Designing a minibinder against a Chitinophagaceae DUF4468 protein

A loop proline, with a histidine and two tyrosines nearby, is the landmark of this site on the DUF4468 domain-containing protein from Chitinophagaceae. The starting minibinder, 66 residues long, faces that patch with helix 3, while helix 1 meets a run of strand and loop residues, several of them acidic. All structures and binding changes described here are computed predictions, not experimental observations.

Target sequence: MKTIRNSFLLILLMPIIASAQTKQKAEKEFVAELNSILKNSKEQHWKYTGVMTIDSAFAINKEGVLSVTVRYTDDASVVKTRMEAPVKNIKSVAYDLYLILEYKTDEVTVYESEVNSNELKQVDKTNYFHIGAPLKEGEKQQGKLQELLDKLLKYYTD

Starting binder: DRALRAFRYLFRDMVRDGIVDDADEEAEEVVRAVEEYGLDPYDVLVALEGLYRVLAREVREARARR

Every mutation is in the binder, and each round is made from and compared with the incumbent, the best design so far.

Round 1. Tyr9Gln comes out ahead in the prediction. In helix 1, the tyrosine lay against target Ile100 and Tyr128. Glutamine gives up Ile100, keeps Tyr128 and hydrogen-bonds to target His130, suggesting that a flexible polar side chain suits this spot. Gln9 is carried forward.

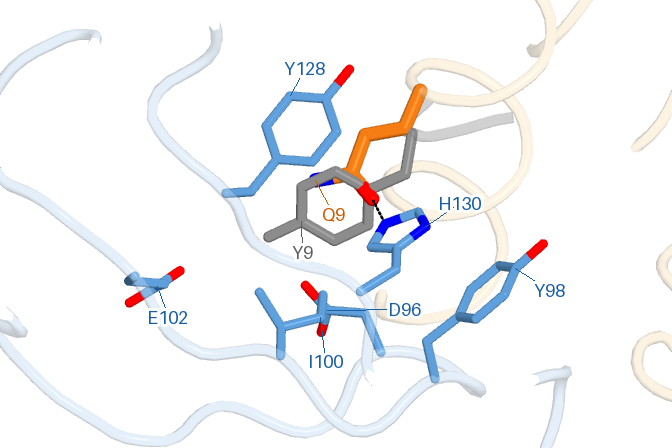
Tyr9Gln near target Ile100, Tyr128 and His130, with the old side chain gray, the new one orange and target residues blue. In every panel, a dashed line is a polar contact in that particular model; only those that persist from model to model count as bonds in the text.

Round 2. With Arg16Gln, Tyr42Thr and Arg60His, computed binding drops sharply, and no reliable pose emerges. The arginines formed salt bridges to target Glu112, and Arg16 to Asp124 too, while Tyr42 covered target His45, Pro134, Leu135 and Lys136. Lost charge or lost aromatic surface could each be responsible.

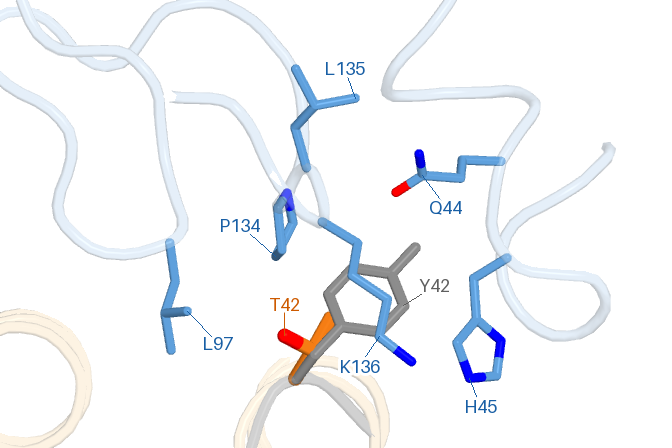
Tyr42Thr, laid onto the incumbent's pose, beside target Gln44, His45, Pro134 and Lys136.

Round 3. Asp40Gly with Arg60Lys ranks far lower, leaving the binder's placement uncertain. Glycine removes a salt bridge to target Lys136 and may loosen the binder's loop. Lysine retains the charge that paired with target Glu112, but the two effects cannot be separated here.

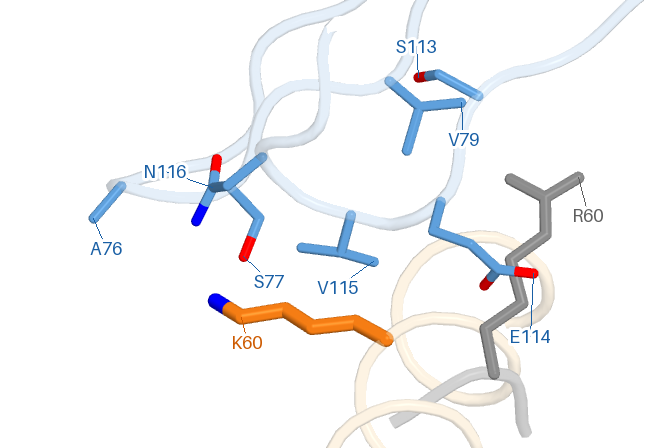
Arg60Lys, laid onto the incumbent's pose, near target Val79, Ser113 and Val115.

Round 4. Ala6Met and Glu61Asp put the design far behind in the prediction, without a dependable pose. Ala6 sat against target Leu97, where methionine may be too bulky. A shorter acid at 61 may also fall short of target Val115.

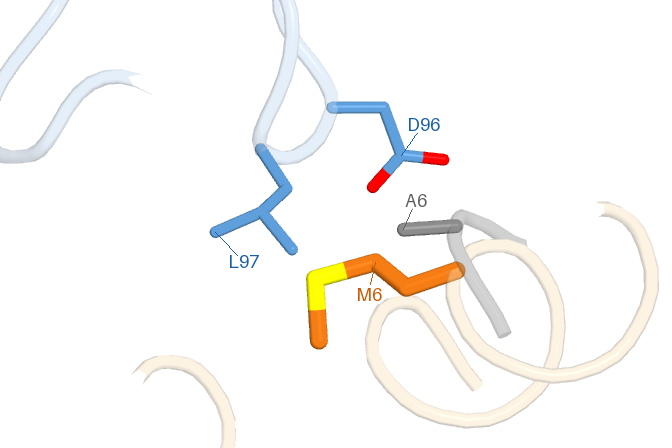
Ala6Met beside target Asp96 and Leu97.

Round 5. After Tyr42His, Val46Gln and Val59Leu, the modelled interface deteriorates severely, and the docking is unresolved. Tyr42 and Val46 both touched target His45 and Pro134, so more polar replacements plausibly weaken that packing. Val59 had no lasting target contact.

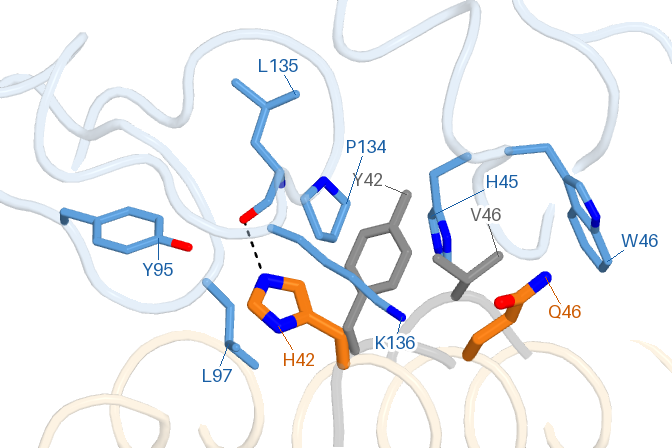
Tyr42His and Val46Gln near target His45, Pro134 and Lys136.

Round 6. The combination of Ala3Tyr, Arg5Glu and Tyr42Pro ranks much lower and yields no trustworthy complex. Ala3 only grazed target Leu97. Likelier problems are the acid replacing Arg5's salt bridge to target Asp96, and the proline removing Tyr42's ring and its hydrogen bond to target Gln44.

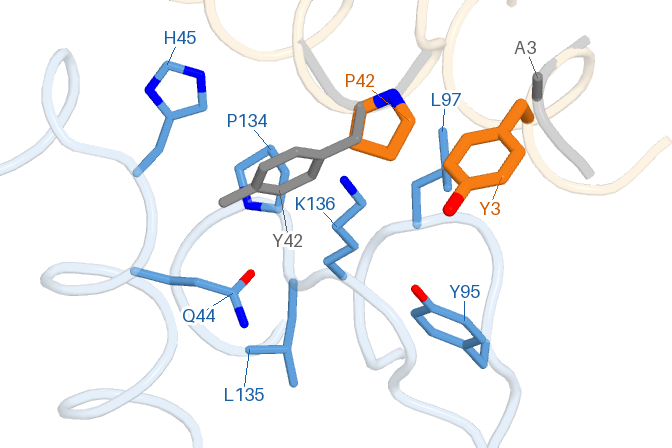
Tyr42Pro and Ala3Tyr, laid onto the incumbent's pose, near target His45, Leu97 and Pro134.

Round 7. Gln9Arg with Glu49Gln leaves computed binding about level. Arg9 gains salt bridges to target Asp96 and Glu102, while Gln49 keeps a hydrogen bond to target Tyr98 but loses the one to Tyr48. The binder shifts toward target Trp46, breaking Arg16's bridge to target Glu112 and Tyr42's contacts with target Gln44 and His45. Gains and losses seem to cancel, and the incumbent stays.

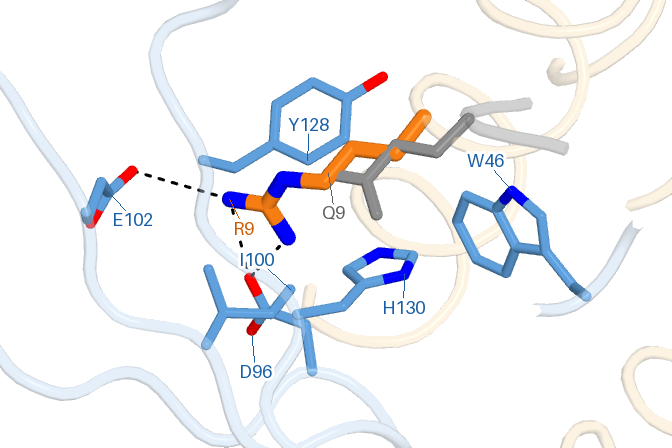
Gln9Arg among target Trp46, Asp96, Glu102 and Tyr128.

Round 8. Arg5Asp and Pro41Leu send computed binding far down, with no settled pose. Pro41 scarcely reached target Leu97. As in round 6, an acid replaces the binder's partner for target Asp96, so repulsion is a reasonable suspect, though never tested alone.

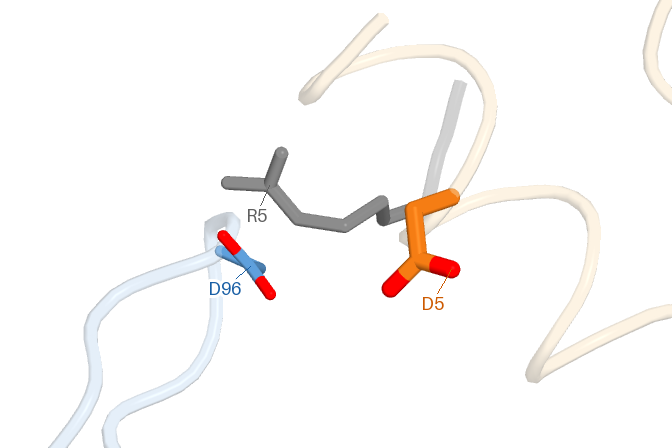
Arg5Asp, laid onto the incumbent's pose, beside target Asp96.

Round 9. A variant bearing Arg2Gln, Tyr42Lys and Leu45Arg falls far behind in the prediction and cannot be placed reliably. Arg2 bonded to the target's Tyr95 backbone and paired with its Glu139. Leu45 nestled against target Leu97, Tyr98 and Pro134, a largely nonpolar patch that probably accommodates charge poorly. Tyr42's ring is lost as well.

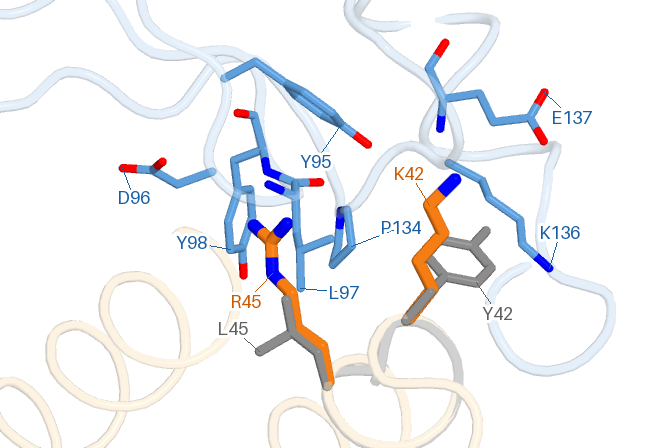
Tyr42Lys and Leu45Arg, laid onto the incumbent's pose, near target Leu97, Tyr98, Pro134 and Lys136.

Round 10. With Arg16Lys and Arg53Leu, the design ranks far lower, and its pose is in doubt. Lysine keeps the charge but may not span target Glu112 and Asp124 as arginine's broad tip did. Leucine might also fail to reproduce Arg53's contact with target Tyr72.

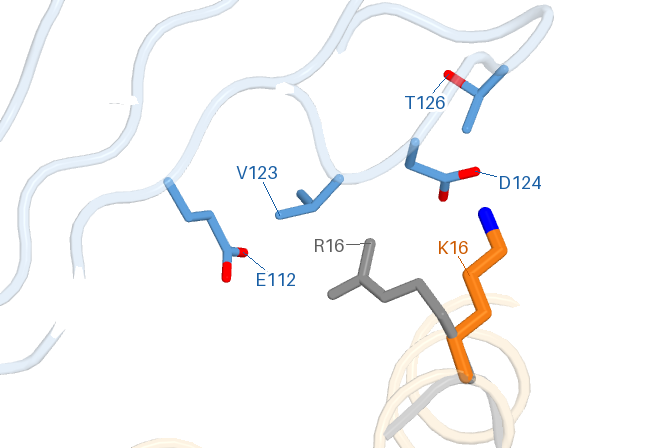
Arg16Lys, laid onto the incumbent's pose, near target Glu112 and Asp124.

Round 11. Arg57Ser alone ranks lower, again without a secure pose. The arginine bridged to target Asp74 and rested on Ser77 and Val115. Serine has neither that charge nor that reach, which probably matters in this incumbent.

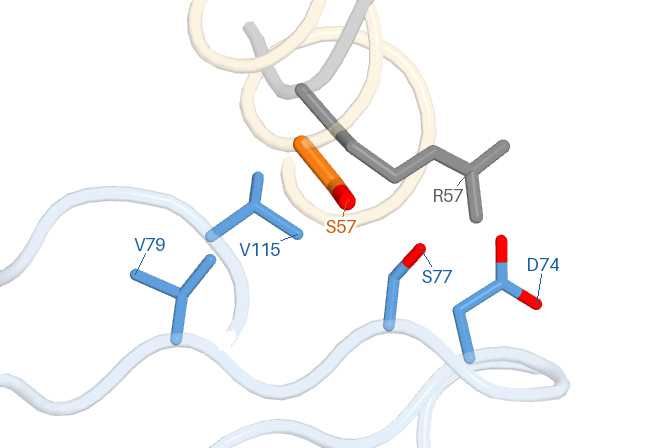
Arg57Ser near target Asp74, Ser77 and Val115.

Round 12. When Gln9Arg, Arg57Ser and Arg60Lys come together, the modelled interface improves. Arg9 bridges to target Asp96 while still touching Tyr128 and His130. Lys60 keeps the bridge to target Glu112, adds contacts with Val79 and Val115, and hydrogen-bonds to the Ser113 backbone. Ser57 makes only glancing contact, so the other two apparently compensate for it. All three are carried forward, although none had helped in its earlier setting.

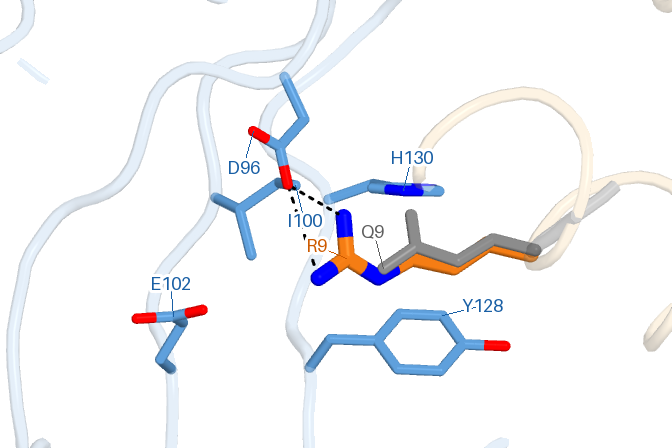
Gln9Arg beside target Asp96, Tyr128 and His130.

Round 13. Computed binding goes down steeply with Arg12Ile and Val46Ile. Ile46 keeps target His45 and Pro134 and adds Tyr48, but Ile12 loses the salt bridge to target Asp124. Arg9 and Arg16 also shed contacts, hinting that the trouble lies along helix 1.

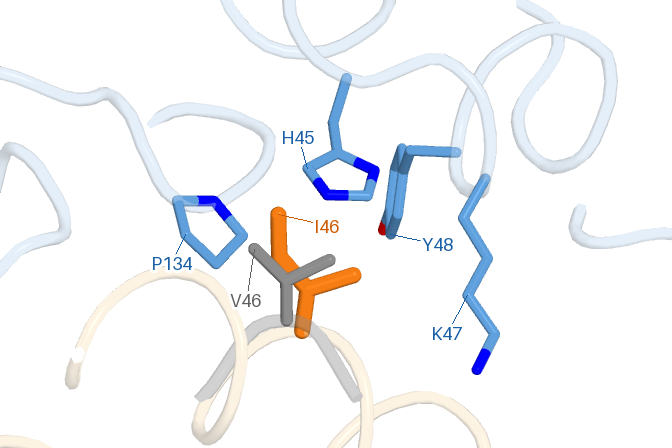
Val46Ile near target His45, Tyr48 and Pro134.

Round 14. Arg12Phe, Leu45His and Val46Arg come out far behind in the prediction. The bridge to target Asp124 disappears again, positions 45 and 46 both let go of target Pro134, and the binder shifts. New backbone hydrogen bonds to target Asp96 apparently cannot repay the lost charge pairing and nonpolar packing.

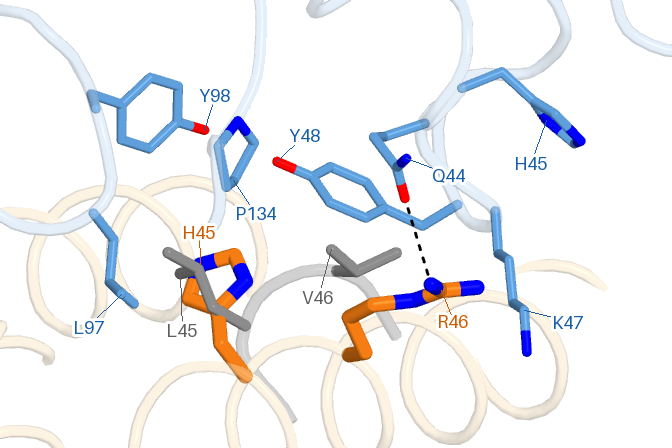
Val46Arg and Leu45His near target His45, Leu97, Tyr98 and Pro134.

Round 15. Computed binding goes up with Asp43Glu and Glu49Asp. The longer Glu43 hydrogen-bonds to target His45, where aspartate made no steady contact. The shorter Asp49 preserves hydrogen bonds to target Tyr48 and Tyr98 and now also packs against Tyr48. Binder Arg12 and Asp13 regain contact with target Tyr128. Better-matched side-chain lengths may explain the gain, and both mutations are kept.

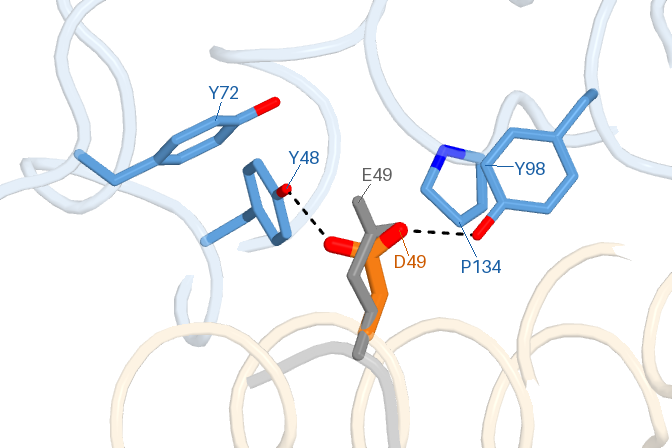
Glu49Asp among target Tyr48, Tyr98 and Pro134.

Round 16. Leu10Val with Pro41Leu ranks about the same. Val10 sits more firmly against target Tyr98, but Arg2 loses its bond to the target's Tyr95 backbone, and neither mutation is kept. Leu41 just brushes target Leu97, as proline did, and its tolerance here points further toward Arg5Asp as the problem in round 8.

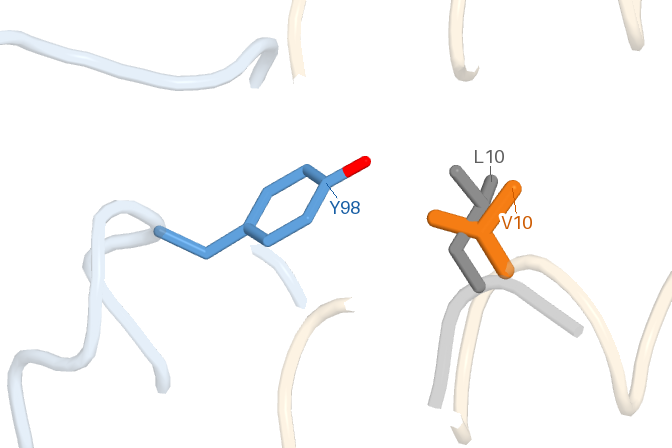
Leu10Val beside target Tyr98.

Round 17. The modelled interface deteriorates badly with Arg16Gln and Leu45Trp, and no convincing pose remains. Glutamine cannot form salt bridges to target Glu112 and Asp124, and tryptophan may overfill the space by target Leu97, Tyr98 and Pro134.

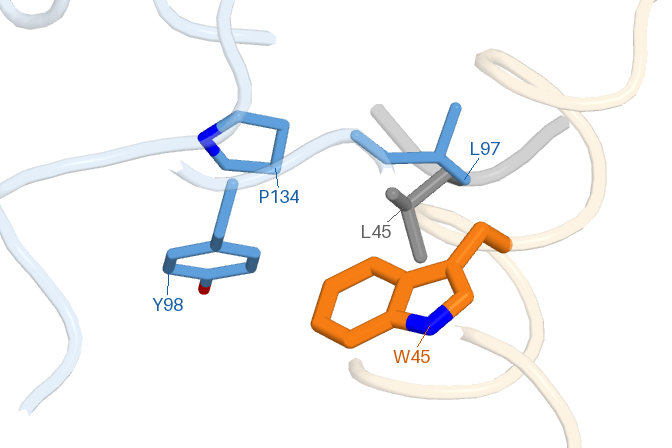
Leu45Trp near target Leu97, Tyr98 and Pro134.

Round 18. Leu45Phe with Arg53Tyr ranks far lower. Phe45 touches the same target residues as leucine, while Tyr53 trades a hydrogen bond to target Tyr72 for contact with Thr49. Over in helix 1, Arg16 loses its bridge to target Glu112. The rings may disturb the binder's seating, but the contacts do not single out either mutation.

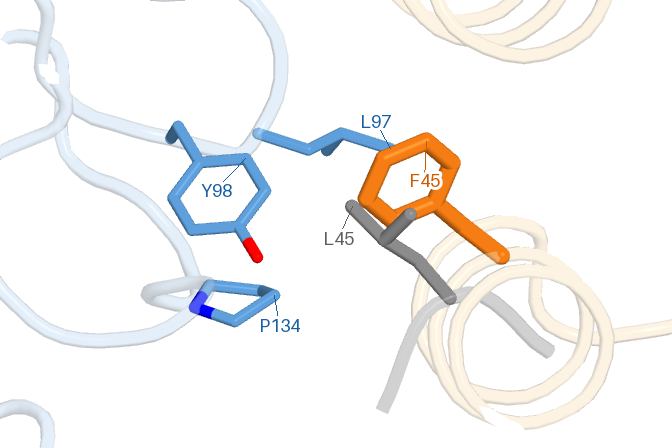
Leu45Phe against target Leu97, Tyr98 and Pro134.

The best design overall comes from round 15. It differs from the start by Tyr9Arg, Asp43Glu, Glu49Asp, Arg57Ser and Arg60Lys, ranks far higher, and has a confidently predicted interface.

Final binder: DRALRAFRRLFRDMVRDGIVDDADEEAEEVVRAVEEYGLDPYEVLVALDGLYRVLASEVKEARARR

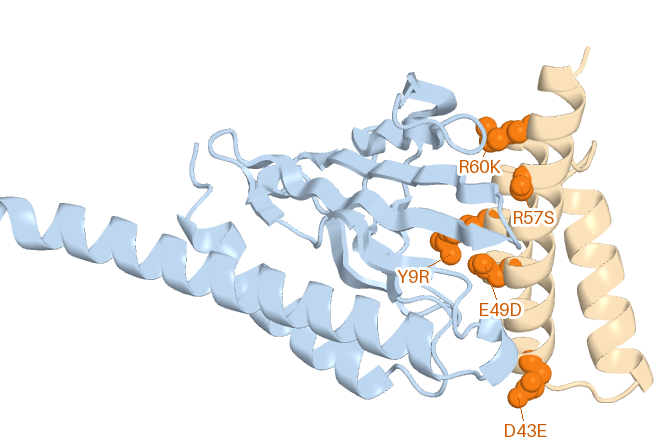
The final complex, with the target pale blue, the binder pale orange and side chains that differ from the start as orange spheres.

The predictions favor a row of arginines on helix 1, at binder positions 2, 5, 9, 12 and 16, facing target Glu139, Asp96, Glu102, Asp124 and Glu112. Glutamine also serves at 9, and a small Ala6 fits against target Leu97.

On helix 3, they favor Tyr42 and the modest aliphatic side chains of Leu45 and Val46 around target Pro134. Polar partners complete the interface: Glu43 for target His45, Asp49 for target Tyr48 and Tyr98, Arg53 for target Tyr72, and Lys60 for target Glu112. Serine at 57 is favored only alongside Arg9 and Lys60.

The changes to avoid, on these predictions, are acids at 5, hydrophobic residues at 12, rings or charge at 45, and replacing Arg16, Tyr42 or Arg53. Each was tested only alongside other mutations, so these cautions are inferences from recurring patterns.